# Mutating a nanobody against LSm5

The target is U6 snRNA-associated Sm-like protein LSm5, a subunit of the ring-shaped LSm complexes that bind RNA. Its site consists mainly of strands and a connecting loop, with hydrophobic side chains lying beside acidic ones.

Target sequence: MAATVPPNSSQLLPLELVDKCIGSRIHIVMKSDKEIVGTLLGFDDFVNMVLEDVTEFEITPEGRRITKLDQILLNGNNITMLVPGGEGPEV

Starting nanobody: QLQLVESGGGLVQAGGSMRLSCAASGSLSGYIMGWHRQAPGKQRELVAAIYDKQTNYDDSVKGRFTISRDNTKNTVYLQMNSLKVEDTAVYYCARGPRIDGGGPGYWGQGTQVTVSS

Modelled complex:
Amino acid sequence: MAATVPPNSSQLLPLELVDKCIGSRIHIVMKSDKEIVGTLLGFDDFVNMVLEDVTEFEITPEGRRITKLDQILLNGNNITMLVPGGEGPEV
Amino acid sequence: QLQLVESGGGLVQAGGSMRLSCAASGSLSGYIMGWHRQAPGKQRELVAAIYDKQTNYDDSVKGRFTISRDNTKNTVYLQMNSLKVEDTAVYYCARGPRIDGGGPGYWGQGTQVTVSS
């Protein structure tokens, strides 16, 4: 399956991997307690990413909160991990 | 060839407000537009981005800065409120490649923002 590449605050995401995900479902783990699954529409050299058909998962004290969104713009600096083809949070 | 021209920078006291403008010589539609900043001795960092009606902000500026755009004037704005000394930097406007077609990204020349205590 596709490799996971953990970004950090001093490095950019590997844009070649992200480019191969355009048009595909991806799973993004944020530095916060949020995870995002959506179809990657596109991105720029600064790793701003636009996703559509998005499901956002947030872990809260009351359990997992799920939010559906038509489109979002993500800041790449807040991404910890990107998993091509991911389905969201797993046990 | 696209040109981006920033304006509105200058000296401001901490706690004050300032609005930056970025006039583009071409269309903003279909592109991610952004504001970046570079403080002395630091790497350029993303401050805010806008695509269509979606926005995103660096955590250090959330609630204080607002990015917006006017597609009829091909202009992007950054409203900066509650300014802090650590916001001192050169601020750059950027247009990323077109989401659905690629192409080069573009930078403006930058405008200095200096926040005095």

Numbering runs sequentially along each chain and follows no antibody scheme. All structures and binding effects here are computed, and confirming them would take experiments. Each design mutates the parent sequence, the best nanobody so far.

## 1. I32K

Q: I32 in CDR1 rests against target D44, N48 and V50. What does I32K do?

A: It brings a large predicted loss, and the parent sequence stays. No reliable pose emerges. Despite the nearby acid, a charged lysine probably suits this spot less than a compact hydrophobe.

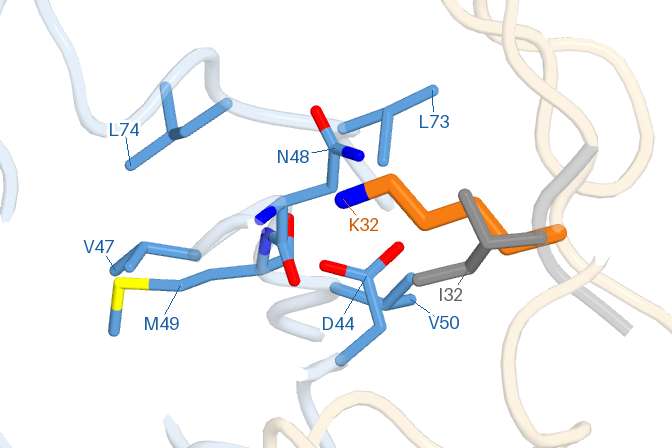
I32K is overlaid on the parent's pose near target D44, N48 and V50, with the old side chain gray, the new one orange and target residues blue. Here and below, any dashes link polar atoms that lie close in one sampled model; the text goes by what most predictions agree on, which may be fewer bonds.

## 2. Q54D and N56D

Q: In CDR2, Q54 contacts target Q71 and I72, while N56 packs against target L73 and hydrogen-bonds to its backbone. How do Q54D and N56D fare?

A: The pair is computed to be strongly unfavorable, and its placement is uncertain. Acids may be costly beside these hydrophobic residues, though neither mutation can be blamed alone.

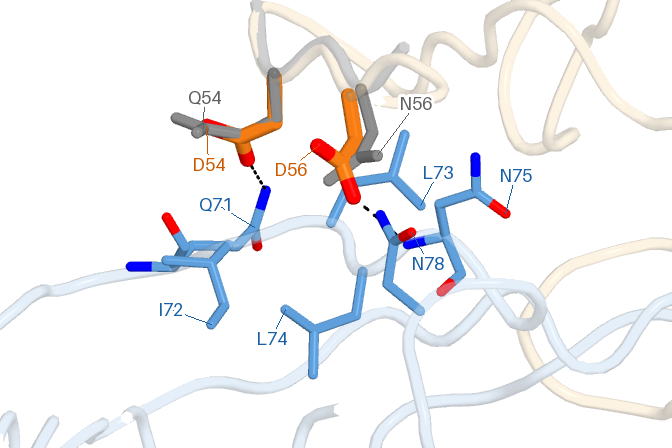
Q54D and N56D are shown with target Q71, I72 and L73.

## 3. D52I and D58I

Q: CDR2's D52 grazes target Q71, and D58 has no lasting target contact. What follows from D52I with D58I?

A: The design is inferior by the score. It has no dependable pose, and the sparse original contacts do not explain the loss.

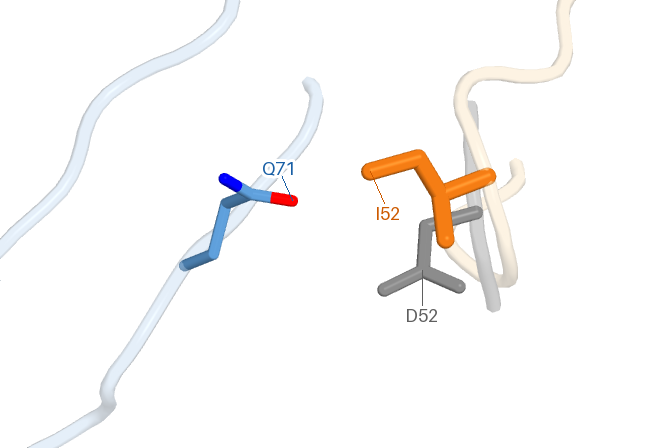
D52I appears beside target Q71.

## 4. I99N

Q: I99 in CDR3 lies against target L41, G42 and V50. What is the effect of I99N?

A: A predicted loss results. The new contacts are unresolved, but a polar amide likely covers this nonpolar patch less well than isoleucine.

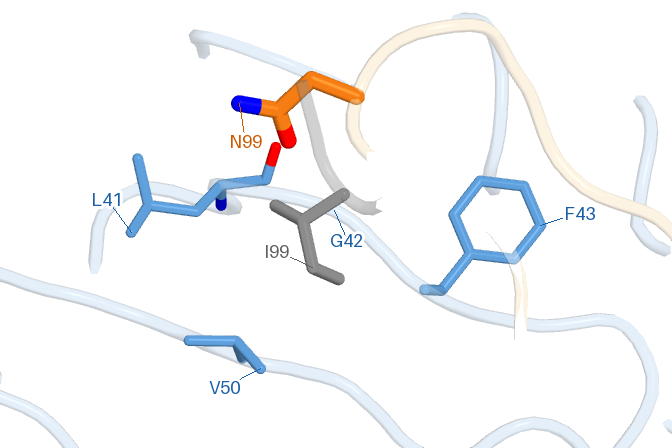
I99N is laid onto the parent's pose near target L41, G42 and V50.

## 5. Y51N and N56F

Q: CDR2's Y51 touches target V50, Q71 and L73, and N56 bonds to the backbone of that leucine. What happens with Y51N and N56F?

A: The design is far inferior by the score and cannot be placed reliably. Losing the tyrosine ring, swapping a small hydrogen-bonding group for a bulky one, or both could be responsible.

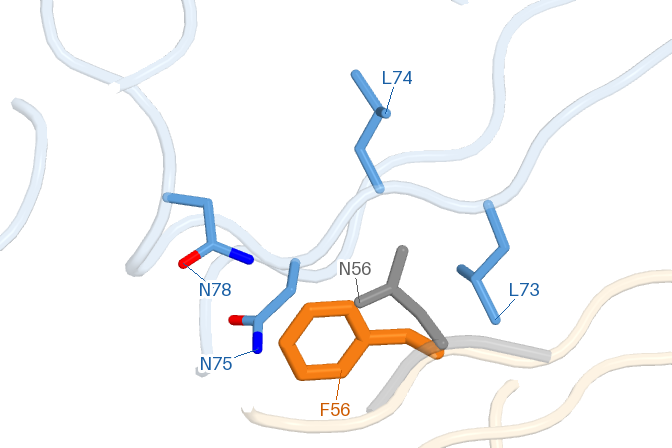
N56F is superimposed on the parent's pose by target L73, L74 and N75.

## 6. I32Q

Q: I32 meets target D44, N48 and V50. How does the uncharged replacement I32Q perform?

A: It is computed to be highly unfavorable, leaving no trustworthy pose. Charge therefore seems not to be the whole problem here, and isoleucine's shape or hydrophobicity probably matters.

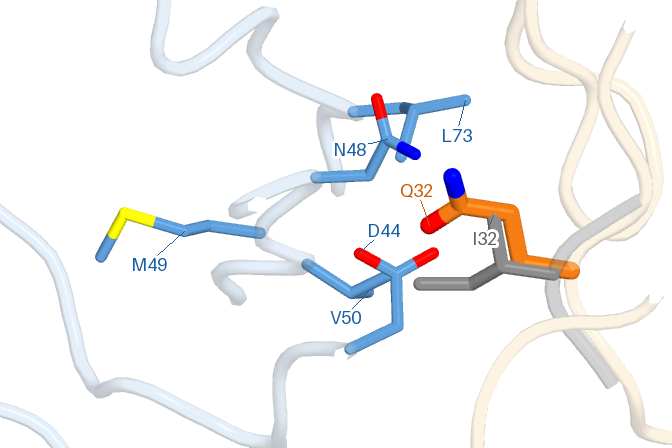
I32Q is overlaid on the parent's pose beside target D44, N48 and V50.

## 7. N56S and G101D

Q: N56 packs and hydrogen-bonds at target L73, while CDR3's G101 has no steady partner. What do N56S and G101D change?

A: The prediction is essentially unchanged, so the parent sequence remains. S56 keeps the packing without the hydrogen bond, and D101 makes no lasting contact. That bond may be dispensable.

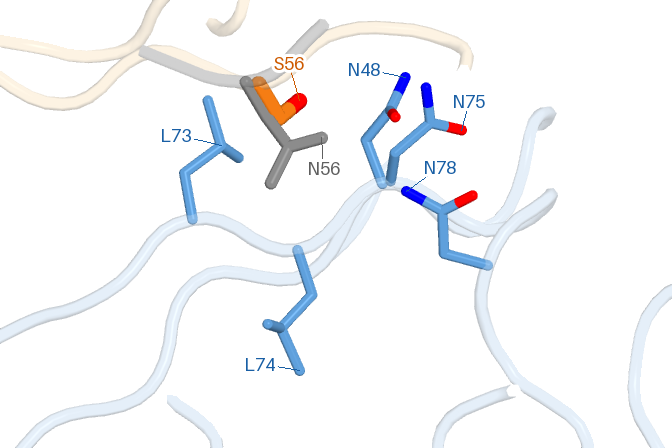
N56S is shown near target N48, L73 and N75.

## 8. I32M and Q54M

Q: I32 contacts target D44, N48 and V50, and Q54 contacts target Q71 and I72. What comes of I32M with Q54M?

A: The predicted loss is large, with no settled pose. Flexible methionine may be a poor substitute for branched isoleucine, but the accompanying Q54M leaves the cause open.

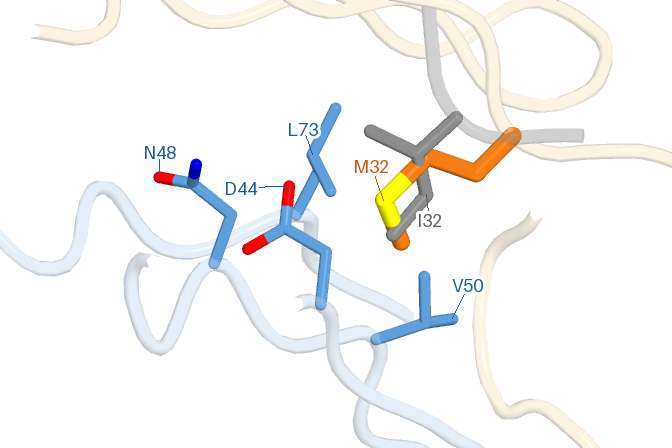
I32M appears among target D44, N48, V50 and L73.

## 9. I99Y

Q: I99 covers target L41, G42 and V50. How does I99Y compare?

A: Tyrosine is computed to be unfavorable, and its contacts cannot be assigned. Together with I99N, this suggests that the patch prefers a moderately sized aliphatic side chain.

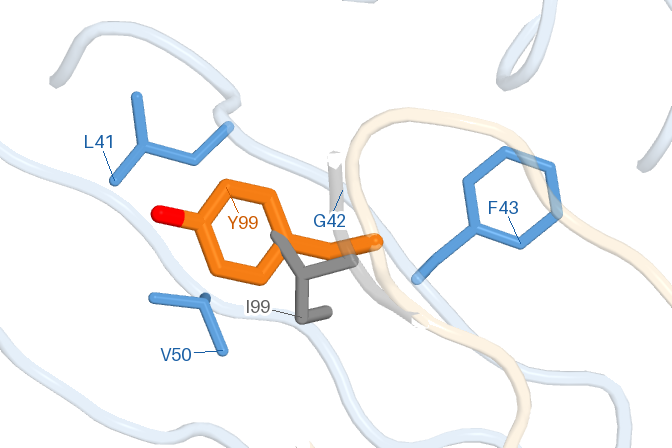
I99Y is drawn with target L41, G42, F43 and V50.

## 10. Q54A

Q: Q54 lies along target Q71 and I72. What does Q54A do?

A: It gives a predicted gain and enters the parent sequence. A54 packs against target I72 and L73, while binder Y51 loses its contact with that leucine. A small methyl group may fit this strand more easily than a long polar side chain.

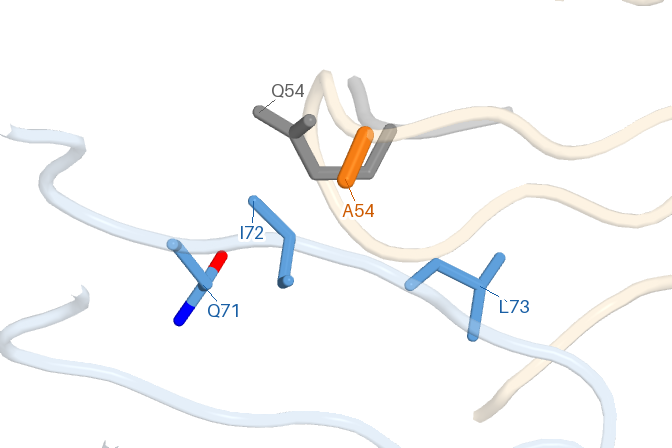
Q54A is shown beside target Q71, I72 and L73.

## 11. I50T

Q: I50 in CDR2 only brushes target L73. What follows from I50T?

A: The design is about level by the score and is not carried forward. T50 makes the same glancing contact, suggesting that this position contributes little to the interface.

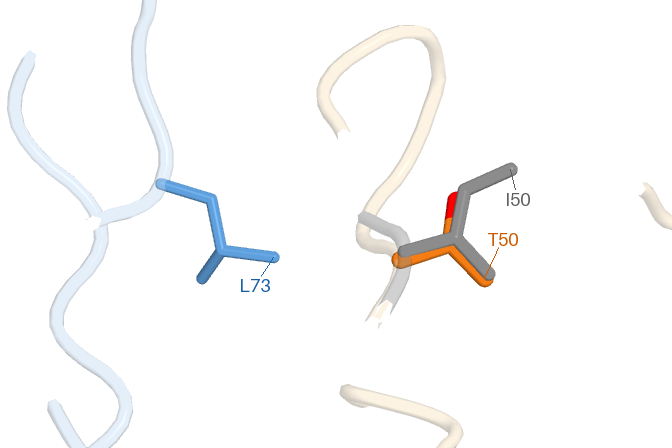
I50T appears next to target L73.

## 12. I32N

Q: With A54 in place, I32 still sits against target D44, N48 and V50. How does I32N fare?

A: A large predicted loss follows, without a reliable pose. Asparagine is close to isoleucine in size, so the position likely needs nonpolar character as well.

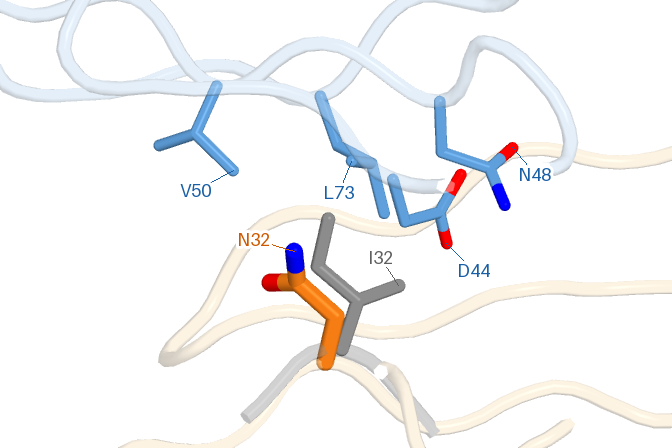
I32N is laid onto the parent's pose near target D44, N48 and V50.

## 13. Y51S

Q: Y51 now packs against target V50 and Q71. What is the effect of Y51S?

A: The design is inferior by the score. S51 hydrogen-bonds to target Q71. Binder K53 gains packing and a backbone hydrogen bond with that glutamine, plus a salt bridge to target D70. These additions apparently fail to replace the ring's packing.

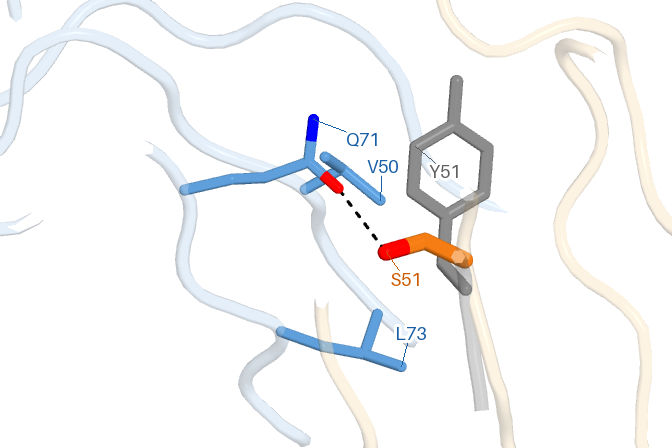
Y51S is shown with target V50, Q71 and L73.

## 14. P97G

Q: P97 in CDR3 leans on target D44. What happens with P97G?

A: The mutation is computed to be favorable and joins Q54A in the parent sequence. G97 makes a backbone hydrogen bond to target D45. Binder I32 and Y51 gain contact with target L73, and I99 with target F43, although target L73 loses its packing with A54 and its hydrogen bond with N56. Removing proline's constraint may let the loop settle more comfortably.

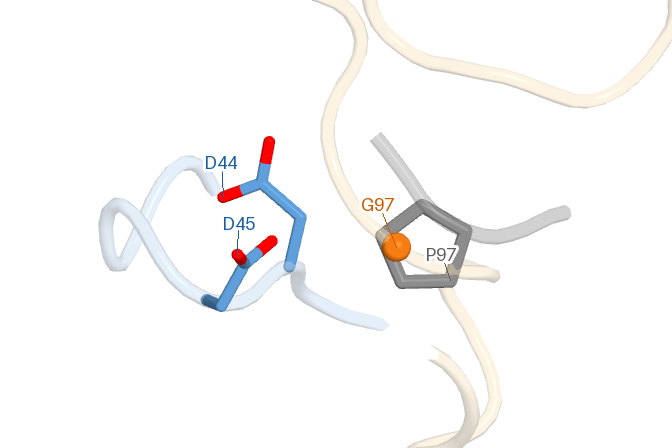
P97G appears beside target D44 and D45.

## 15. G96R

Q: CDR3's G96 lightly touches target D44, D45 and F46. What does G96R do?

A: It is far inferior by the score and yields no dependable pose. Arginine complements the acids in charge, but may be too long for the available space.

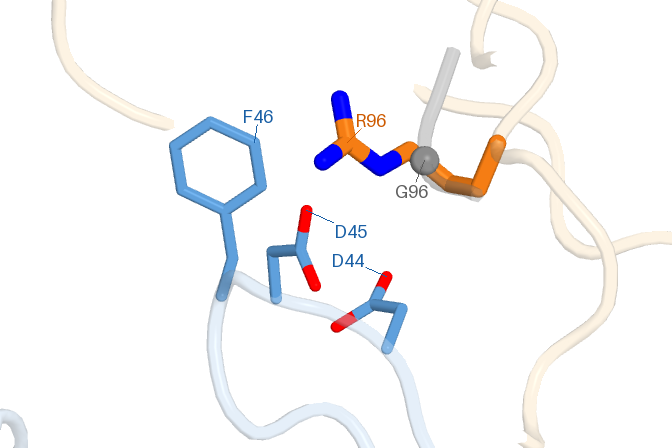
G96R is drawn with target D44, D45 and F46.

## 16. A54V and D100A

Q: A54 contacts target I72, while CDR3's D100 has no stable partner. How do A54V and D100A perform?

A: The pair is computed to be roughly neutral and is not kept. V54 packs against target Q71 and L73 as binder Y51 loses those same contacts, and A100 skims target L41. Packing seems merely to be redistributed.

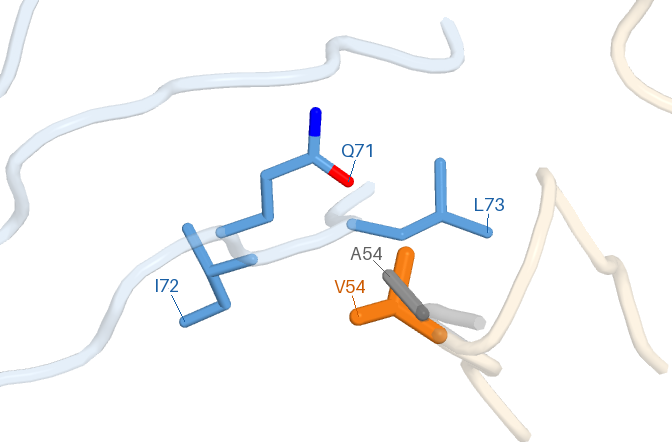
A54V is shown near target Q71, I72 and L73.

## 17. Y51F and G96H

Q: Y51 meets target V50, Q71 and L73, and G96 grazes target D44, D45 and F46. What comes of Y51F with G96H?

A: The result is a predicted gain, and both enter the parent sequence. F51 packs against target L41, V50 and Q71. H96 hydrogen-bonds to target D44 and lies against it and target F46.

Elsewhere, binder R98 gains packing with target F43 and D44, and N56 regains its bond to the target L73 backbone. Binder L46 loses contact with target N75, A94 with target F46, and G97 loses its bond to target D45. Phenylalanine may suit the nonpolar patch while histidine fills space by the loop, but their contributions cannot be separated.

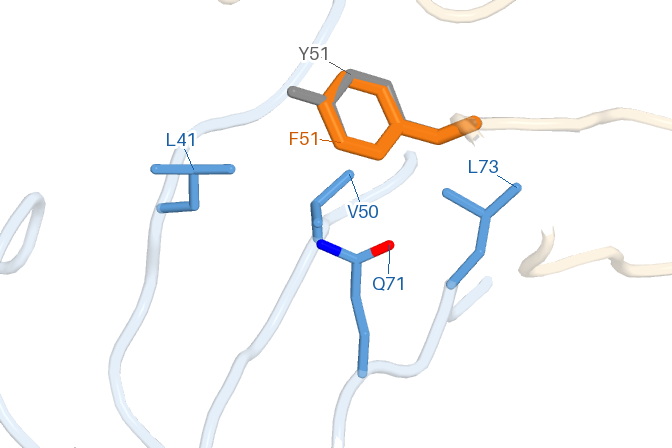
Y51F appears among target L41, V50, Q71 and L73.

## 18. T55N and R98M

Q: CDR2's T55 brushes target L73, and CDR3's R98 lies against target F43, D44 and D45. What follows from T55N and R98M?

A: The pair is computed to be unfavorable and is dropped. N55 remains marginal, and M98 contacts target F43 and D44 but not D45. Binder F51 trades target L41 for L73, A54 also reaches target L73, and N56 hydrogen-bonds to target N48. Losing a positive charge near the acids is a plausible cause, though R98M is not tested alone.

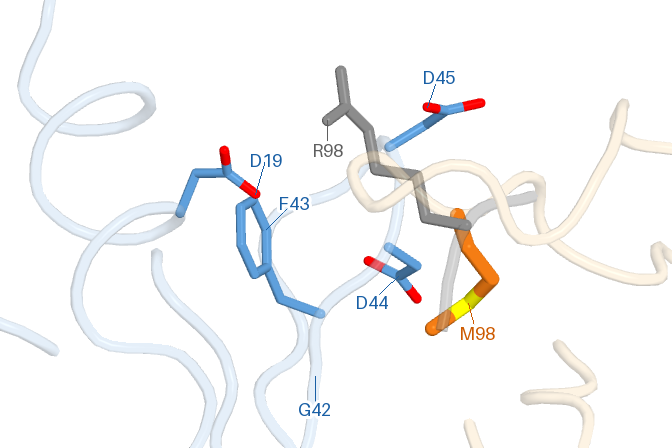
R98M is shown with target F43, D44 and D45.

## The resulting nanobody

Design 17 is the best overall, carrying Y51F, Q54A, G96H and P97G. It is far superior to the start by the score, and its interface is predicted with moderate confidence.

Final sequence: QLQLVESGGGLVQAGGSMRLSCAASGSLSGYIMGWHRQAPGKQRELVAAIFDKATNYDDSVKGRFTISRDNTKNTVYLQMNSLKVEDTAVYYCARHGRIDGGGPGYWGQGTQVTVSS

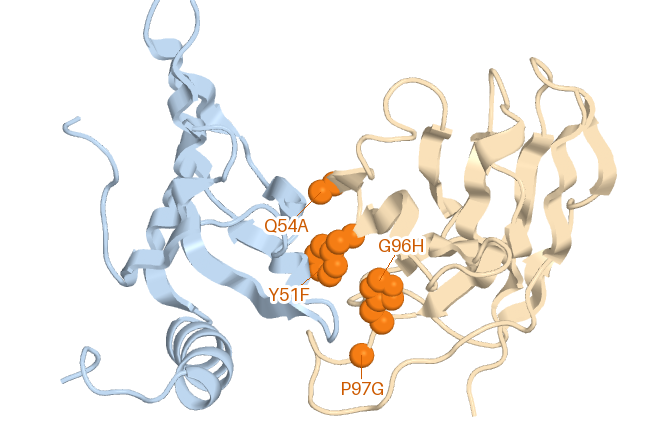
The final complex shows the target in pale blue and the binder in pale orange, with side chains that differ from the start as orange spheres.

## What LSm5 wants from a binder

The predictions favor hydrophobic cover for the target's strands: isoleucine at binder position 32 against target D44, N48, V50 and L73, and an aromatic ring at 51 over target L41, V50 and Q71. They also favor isoleucine at 99, which in the final model packs against target G42 and F43 and forms a backbone-to-backbone hydrogen bond with the latter. Position 54 suits a small nonpolar residue, and 56 appears to accept asparagine or serine beside target L73.

Around target D44, D45 and F46, the favored arrangement is H96 (tested only with F51), a flexible G97 and probably a positive R98. Framework residues H36 and W107 also contact target F46, though neither is varied.

The predictions argue against polar or charged residues at binder position 32, small polar ones at 51, arginine at 96, asparagine or tyrosine at 99, and paired acids at 54 and 56.